Scientist: One glutamate on a helix of the target meets three side chains of the starting nanobody at once. The target is a DUF1127 domain-containing protein from Rhodobacterales.

Target sequence: MAHYTDISRTAGTGLISVVRNMVEGIRLSFARQRAFTTTYNQLDALSDHELADIGLSRGDILDIARETAARI

Starting nanobody: QVQLVESGGGLVQAGDSLRLSCAASGRTFEDLHMGWFRQAPGKERERVASINRSGSSTDYADSVKGRFTISRDNAKRTLYLQMNTLKPEDTAVYYCAALDFDLNSYWGQGTQVTVSS

A model of the two together, with the target as the first chain:
């Protein structure tokens, strides 16, 4: 009887941790996609002159968005 | 909070090579997207080359492709521009530029490159 209680409590704790880690990984992936899209759209809306003023060209936008998302 | 200092400019003849350096201090160098810009007298500033934070992706203006190479050494906190087969049209002030993850931009004071025919 103590065996099933200990196993159930231990198994339940371990399973909850595994599920939580998988859910956190999925949430992080969505957050990164949102960060990518937001950054890309913000920079893409700038003119070529405005991009140059901050040290970018239009060819840099994709790399910036990818790197910003990956930092999340 | 990031200071950029260019060096390596000078007067050279057409066909010569020159290597520009940009030393960065302040924030973590690996967090900086970086590039080289130039401005010739009477012209607007133009992007010459750029490099992503890891160094895995580069981009070049059409006018310098095949002649110029951008690179970075994160351990030395230094950005480079190797300029080969220089032409009088490359005469300009060359600026190092950086962008951090918060989209703050930083610029160096510039280094003069003059290519005589």

What surrounds that glutamate?

Colleague: It is Glu67, and with Asp60 and Asp63 it forms an acidic stretch facing the binder's CDR2. Nearby, the target's Gly55–Leu56 loop and Ile64 meet CDR3 and neighboring binder residues. Numbering is sequential along each chain, not by an antibody scheme. All structures here are computed, so every effect on binding is a prediction, not a measurement.

Scientist: True or false: L99V with S105G, both in CDR3, weakens predicted binding.

Colleague: False, it strengthens it, and this design becomes the parent sequence. Leu99 lay against the target's Leu56 and Ile64, whereas the shorter Val99 meets Gly55 and Leu56. Gly105 largely gives up serine's contact with Ile54. The binder's Leu103 now reaches Leu43, and its Asp59 no longer sits close to the like-charged Asp60. Smaller residues may let CDR3 settle differently, but neither substitution earns the credit alone.

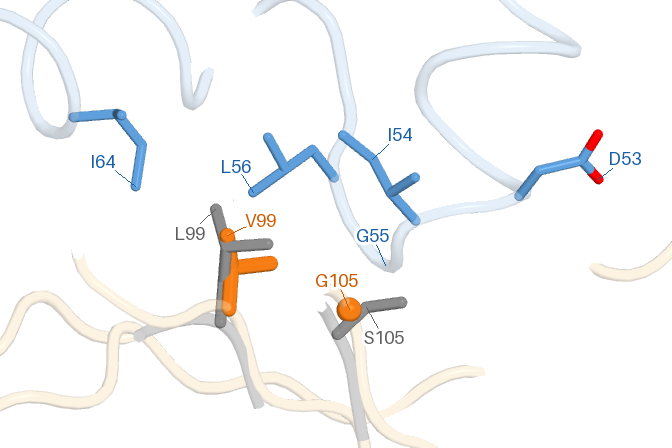
L99V and S105G beside the target's Ile54, Gly55, Leu56 and Ile64, with old side chains gray, new ones orange and target residues blue. The close-ups each come from a single predicted structure, whose polar contacts are dashed; the text counts only contacts that most of the models share.

Scientist: Are N52K in CDR2 and V99I tolerated without loss of predicted affinity?

Colleague: No, much is lost, and no reliable complex emerges. Asn52 hydrogen-bonded to the target's Glu67. Lysine suits that charge but may be too long for the spot, and isoleucine may crowd the Gly55–Leu56 loop.

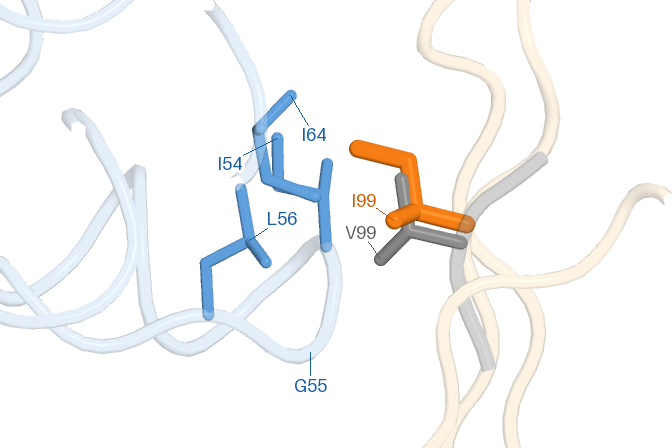
V99I near the target's Gly55, Leu56 and Ile64.

Scientist: Is H33R in CDR1, with F101Y in CDR3, expected to increase affinity?

Colleague: No, a large decrease is expected, with the binder's placement uncertain. His33 rested on the target's Leu56, Asp60 and Ile64, and Phe101 on Glu67, Thr68 and Arg71. Arginine may fit poorly on that partly hydrophobic patch, though tyrosine's added hydroxyl could also be responsible.

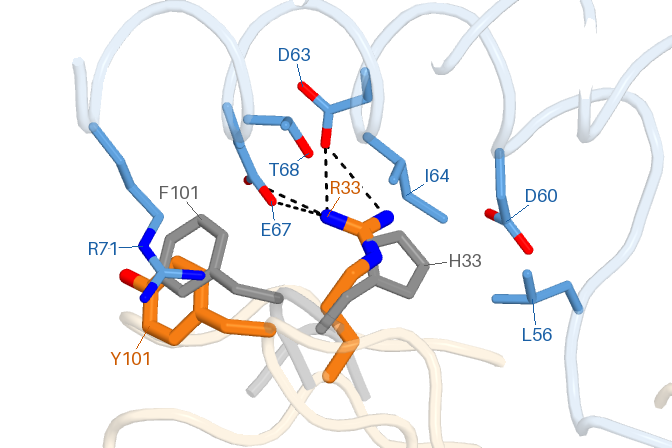
H33R and F101Y with the target's Leu56, Asp60, Ile64, Glu67 and Arg71.

Scientist: Would N52Y with L103W in CDR3 be worth keeping for binding?

Colleague: No, predicted binding declines sharply. Large rings replace the small amide on the target's Glu67 and the leucine on Leu43. Without a dependable bound structure, the cause stays open.

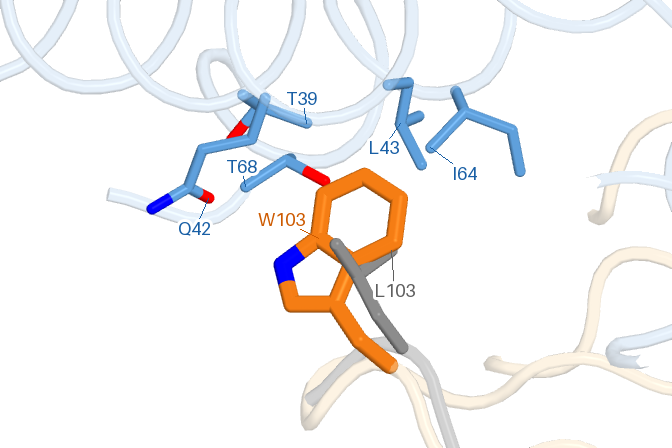
L103W laid onto the earlier design's pose, near the target's Thr39, Leu43 and Ile64.

Scientist: Is modeled binding worse or better with V99L and F101S?

Colleague: Far worse, and the binder finds no convincing position. Leu99 was compatible with the starting complex, so I suspect serine more: it cannot cover the target's Glu67, Thr68 and Arg71 as a ring does.

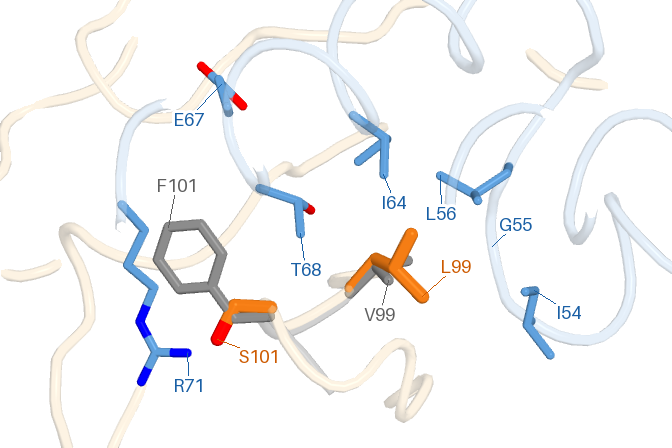
V99L and F101S laid onto the earlier pose, near the target's Leu56, Glu67, Thr68 and Arg71.

Scientist: True or false: S57G in CDR2 with V99I makes a weaker binder in the predictions.

Colleague: True, much weaker, with no trustworthy docking. Glycine removes the hydroxyl that bonded to the target's Asp63. Ile99 has now appeared in two poor designs, which casts suspicion on it without isolating it.

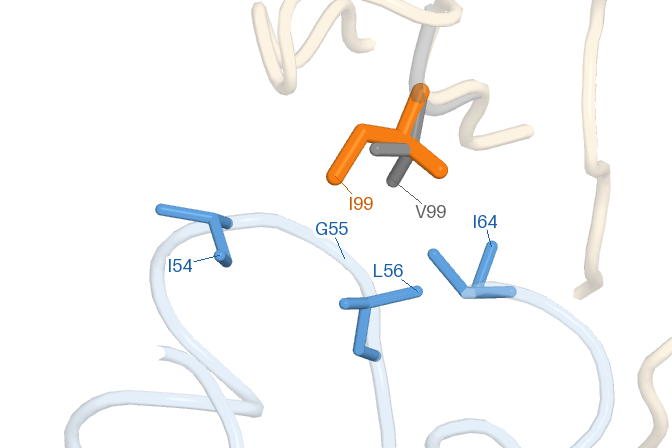
V99I beside the target's Ile54, Gly55 and Leu56.

Scientist: Does predicted affinity survive S54Y in CDR2 together with F101E?

Colleague: No, it falls steeply, and the complex is unresolved. The binder's Ser54 only grazed Glu67. Glu101 trades a ring for a negative charge beside that same target glutamate, plausibly a repulsion despite the nearby Arg71.

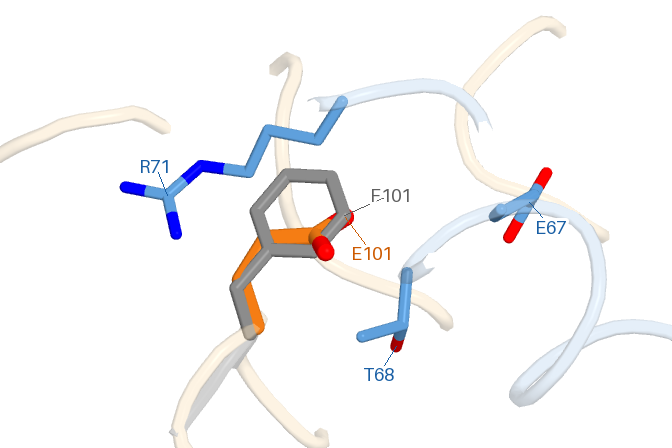
F101E laid onto the earlier pose, beside the target's Glu67, Thr68 and Arg71.

Scientist: Should we expect higher affinity from S54T with A98V in CDR3?

Colleague: No, essentially no change is expected, and the parent sequence stays. Before and after, position 54 just brushes the target's Glu67 and position 98 its Ile54. A little extra bulk at these margins seems to matter little.

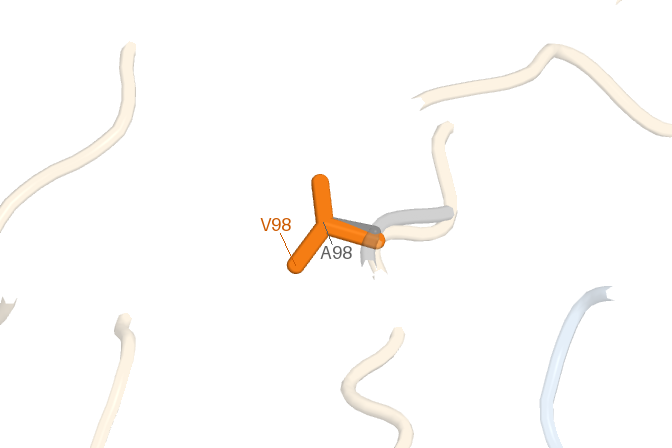
A98V, with no target residue close enough to be drawn.

Scientist: If F101W were adopted, would it be worth keeping?

Colleague: Yes, predicted binding improves, and this is the new parent sequence. Tryptophan stays on the target's Glu67 and Arg71 but leaves Thr68. Its broader ring may cover those long side chains better. The contacts alone don't explain the gain, since the binder's Asn52 loses its hydrogen bond to Glu67 and Asp59 is again near Asp60.

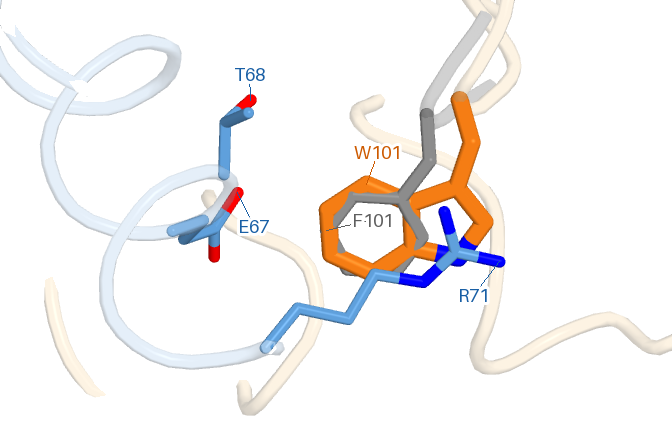
F101W with the target's Glu67, Thr68 and Arg71.

Scientist: Is predicted binding worse or better with R53N in CDR2?

Colleague: Much worse, with no credible bound arrangement. Arg53 held the target's Glu67 through a salt bridge, a backbone hydrogen bond and side-chain packing. Asparagine lacks both charge and reach, which probably explains the cost of this single substitution.

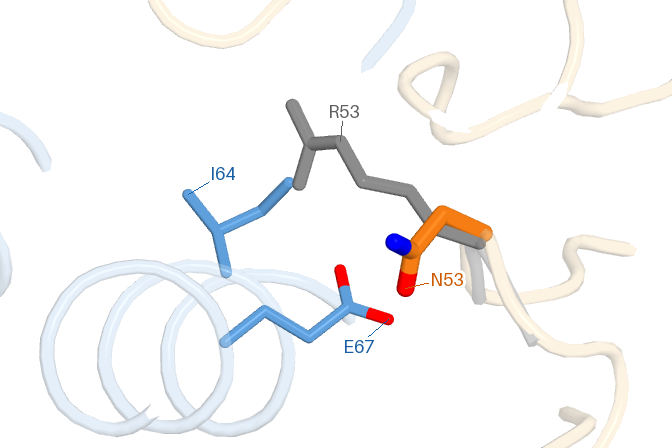
R53N laid onto the earlier pose, near the target's Ile64 and Glu67.

Scientist: True or false: N52Y with R53V weakens modeled binding.

Colleague: True, greatly, and the binder cannot be placed reliably. Both original residues touched the target's Glu67. Valine cannot form the salt bridge, which may be enough whatever tyrosine does.

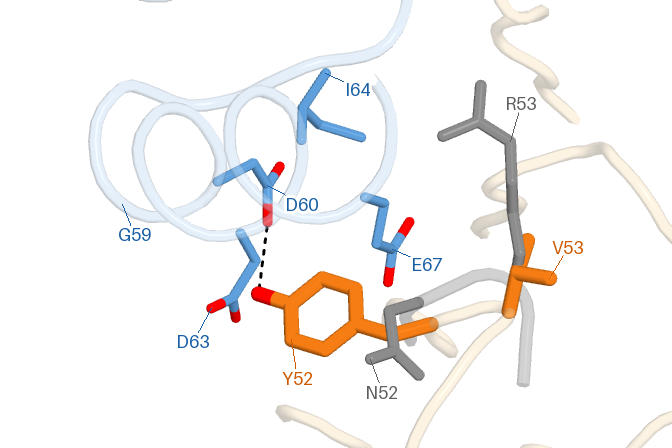
N52Y and R53V near the target's Asp63, Ile64 and Glu67.

Scientist: Are V99L and L103W tolerated without loss of affinity?

Colleague: No, some predicted affinity is lost. Leu99 keeps the target's Leu56 but loses Gly55. Trp103 spreads beyond Leu43 to Thr39 and Ile64, while the binder's Asn52 slips off Glu67. Added bulk may shift the binder, so a wider contact need not mean a better fit.

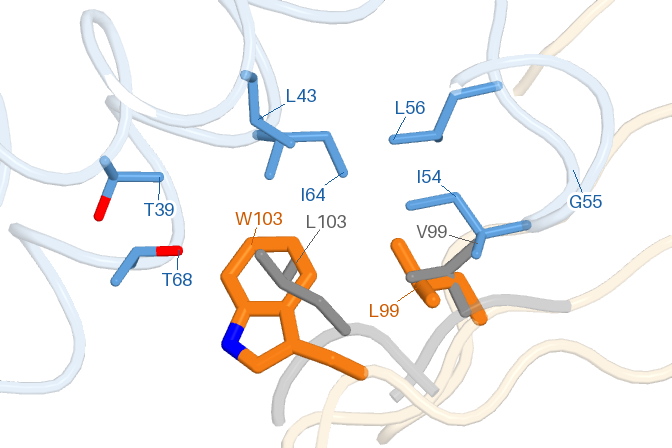
L103W and V99L with the target's Thr39, Leu43, Gly55, Leu56 and Ile64.

Scientist: Is R53S with W101Y expected to raise affinity?

Colleague: No, a large drop is expected. Ser53 keeps the backbone bond to the target's Glu67 and adds another hydrogen bond, and Asn52 regains its own. But the salt bridge and arginine's packing vanish, and Tyr101 rests only on Arg71. Hydrogen bonds apparently cannot replace charge pairing and coverage here.

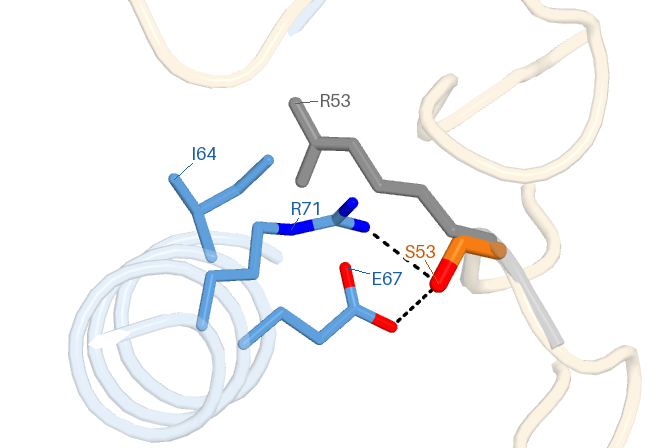
R53S near the target's Ile64, Glu67 and Arg71.

Scientist: Would H33N with V99L be worth adopting?

Colleague: No, modeled binding declines heavily, leaving no well-defined complex. Both positions touched the target's Leu56. Asparagine removes the ring that also covered Asp60 and Ile64, so the pair may disturb the hydrophobic center from two sides.

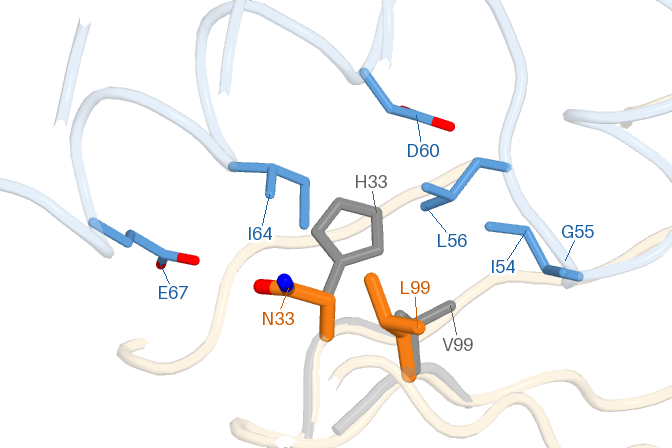
H33N and V99L laid onto the earlier pose, near the target's Gly55, Leu56, Asp60 and Ile64.

Scientist: Is predicted binding worse or better with S50R and R53E, both in CDR2?

Colleague: Far worse, and the binding geometry is uncertain. Glu53 turns attraction to the target's Glu67 into likely repulsion. Ser50 hydrogen-bonded to Asp60, which already pairs with the binder's Arg47, so another arginine may not fit.

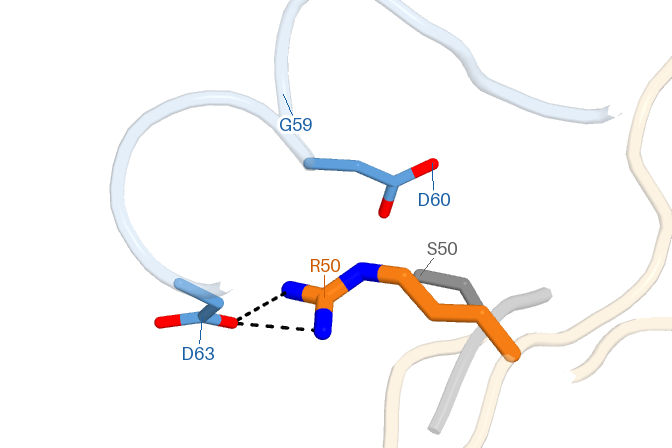
S50R near the target's Gly59, Asp60 and Asp63.

Scientist: True or false: L32F in CDR1 with D59K in CDR2 weakens predicted binding.

Colleague: False, it strengthens it, and both join the parent sequence. Asp59 sat unfavorably near the target's Asp60, whereas Lys59 forms a salt bridge with Asp63. The binder's Arg47 does lose a hydrogen bond to the target's Ser57. Neither residue at position 32 makes steady target contact, so the charge reversal is the likelier cause, though it is not isolated.

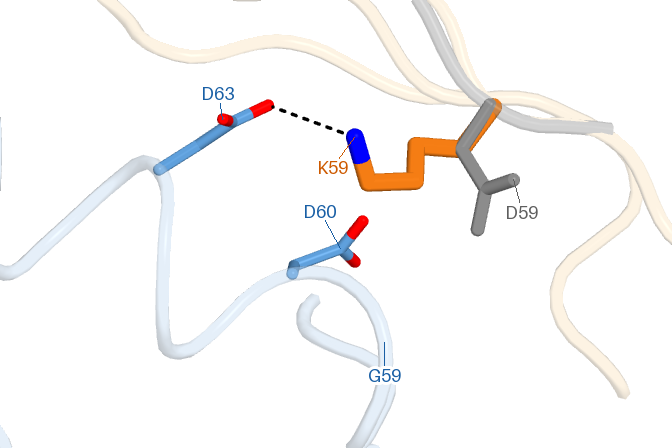
D59K with the target's Gly59, Asp60 and Asp63.

Scientist: Are N52W and L103I tolerated without a predicted loss?

Colleague: No, affinity is expected to fall. Asn52, hydrogen-bonded to Glu67 in this parent, becomes a tryptophan that bonds to the target's Asp63 and lies against it, Arg66 and Glu67. Ile103 only skims Leu43, Ile54 and Ile64. The binder's His33 gains a bond to Glu67 but leaves Leu56 and Asp60, and its Phe37 leaves Ala52. The new contacts seem to come at the expense of central packing.

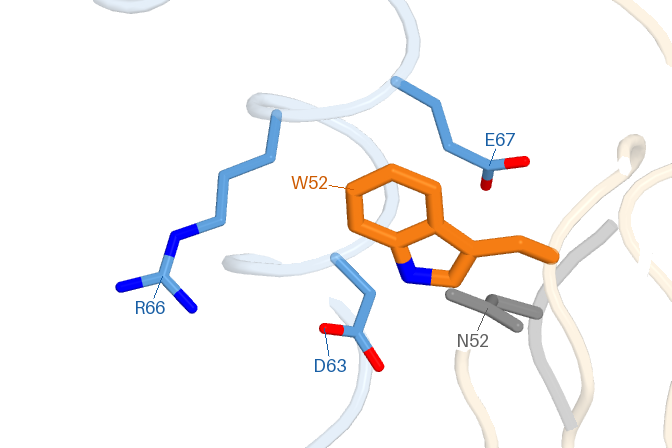
N52W with the target's Asp63, Arg66 and Glu67.

Scientist: Which design comes out best overall?

Colleague: The one carrying L32F, D59K, L99V, F101W and S105G. It is predicted to bind far better than the start, with moderate confidence in its interface.

Final sequence: QVQLVESGGGLVQAGDSLRLSCAASGRTFEDFHMGWFRQAPGKERERVASINRSGSSTKYADSVKGRFTISRDNAKRTLYLQMNTLKPEDTAVYYCAAVDWDLNGYWGQGTQVTVSS

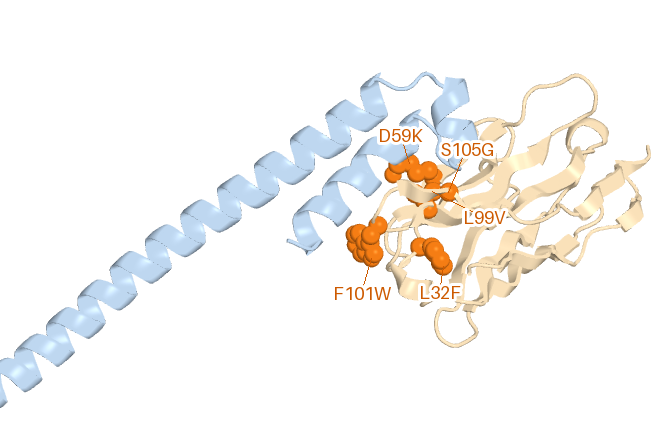
The final complex, with the target pale blue, the binder pale orange and side chains that differ from the start as orange spheres.

Scientist: What does this target want from a binder?

Colleague: The predictions favor positive charges and small hydrogen-bonding side chains along its acidic stretch: the binder's Arg53 and Asn52 on Glu67, Lys59 and Ser57 on Asp63, and Arg47 and Ser50 on Asp60. They favor a broad aromatic ring, Trp101, across Glu67 and Arg71. Around the target's Gly55 and Leu56, they favor compact Val99 alongside His33 and the framework's Phe37 and Trp107, with Leu103 reaching Leu43.

Above all, they argue against replacing Arg53. They also disfavor acidic residues facing the target's carboxylates, losing the ring at 33 or 101, and added bulk at 50, 52, 99 or 103, though those warnings rest on paired substitutions.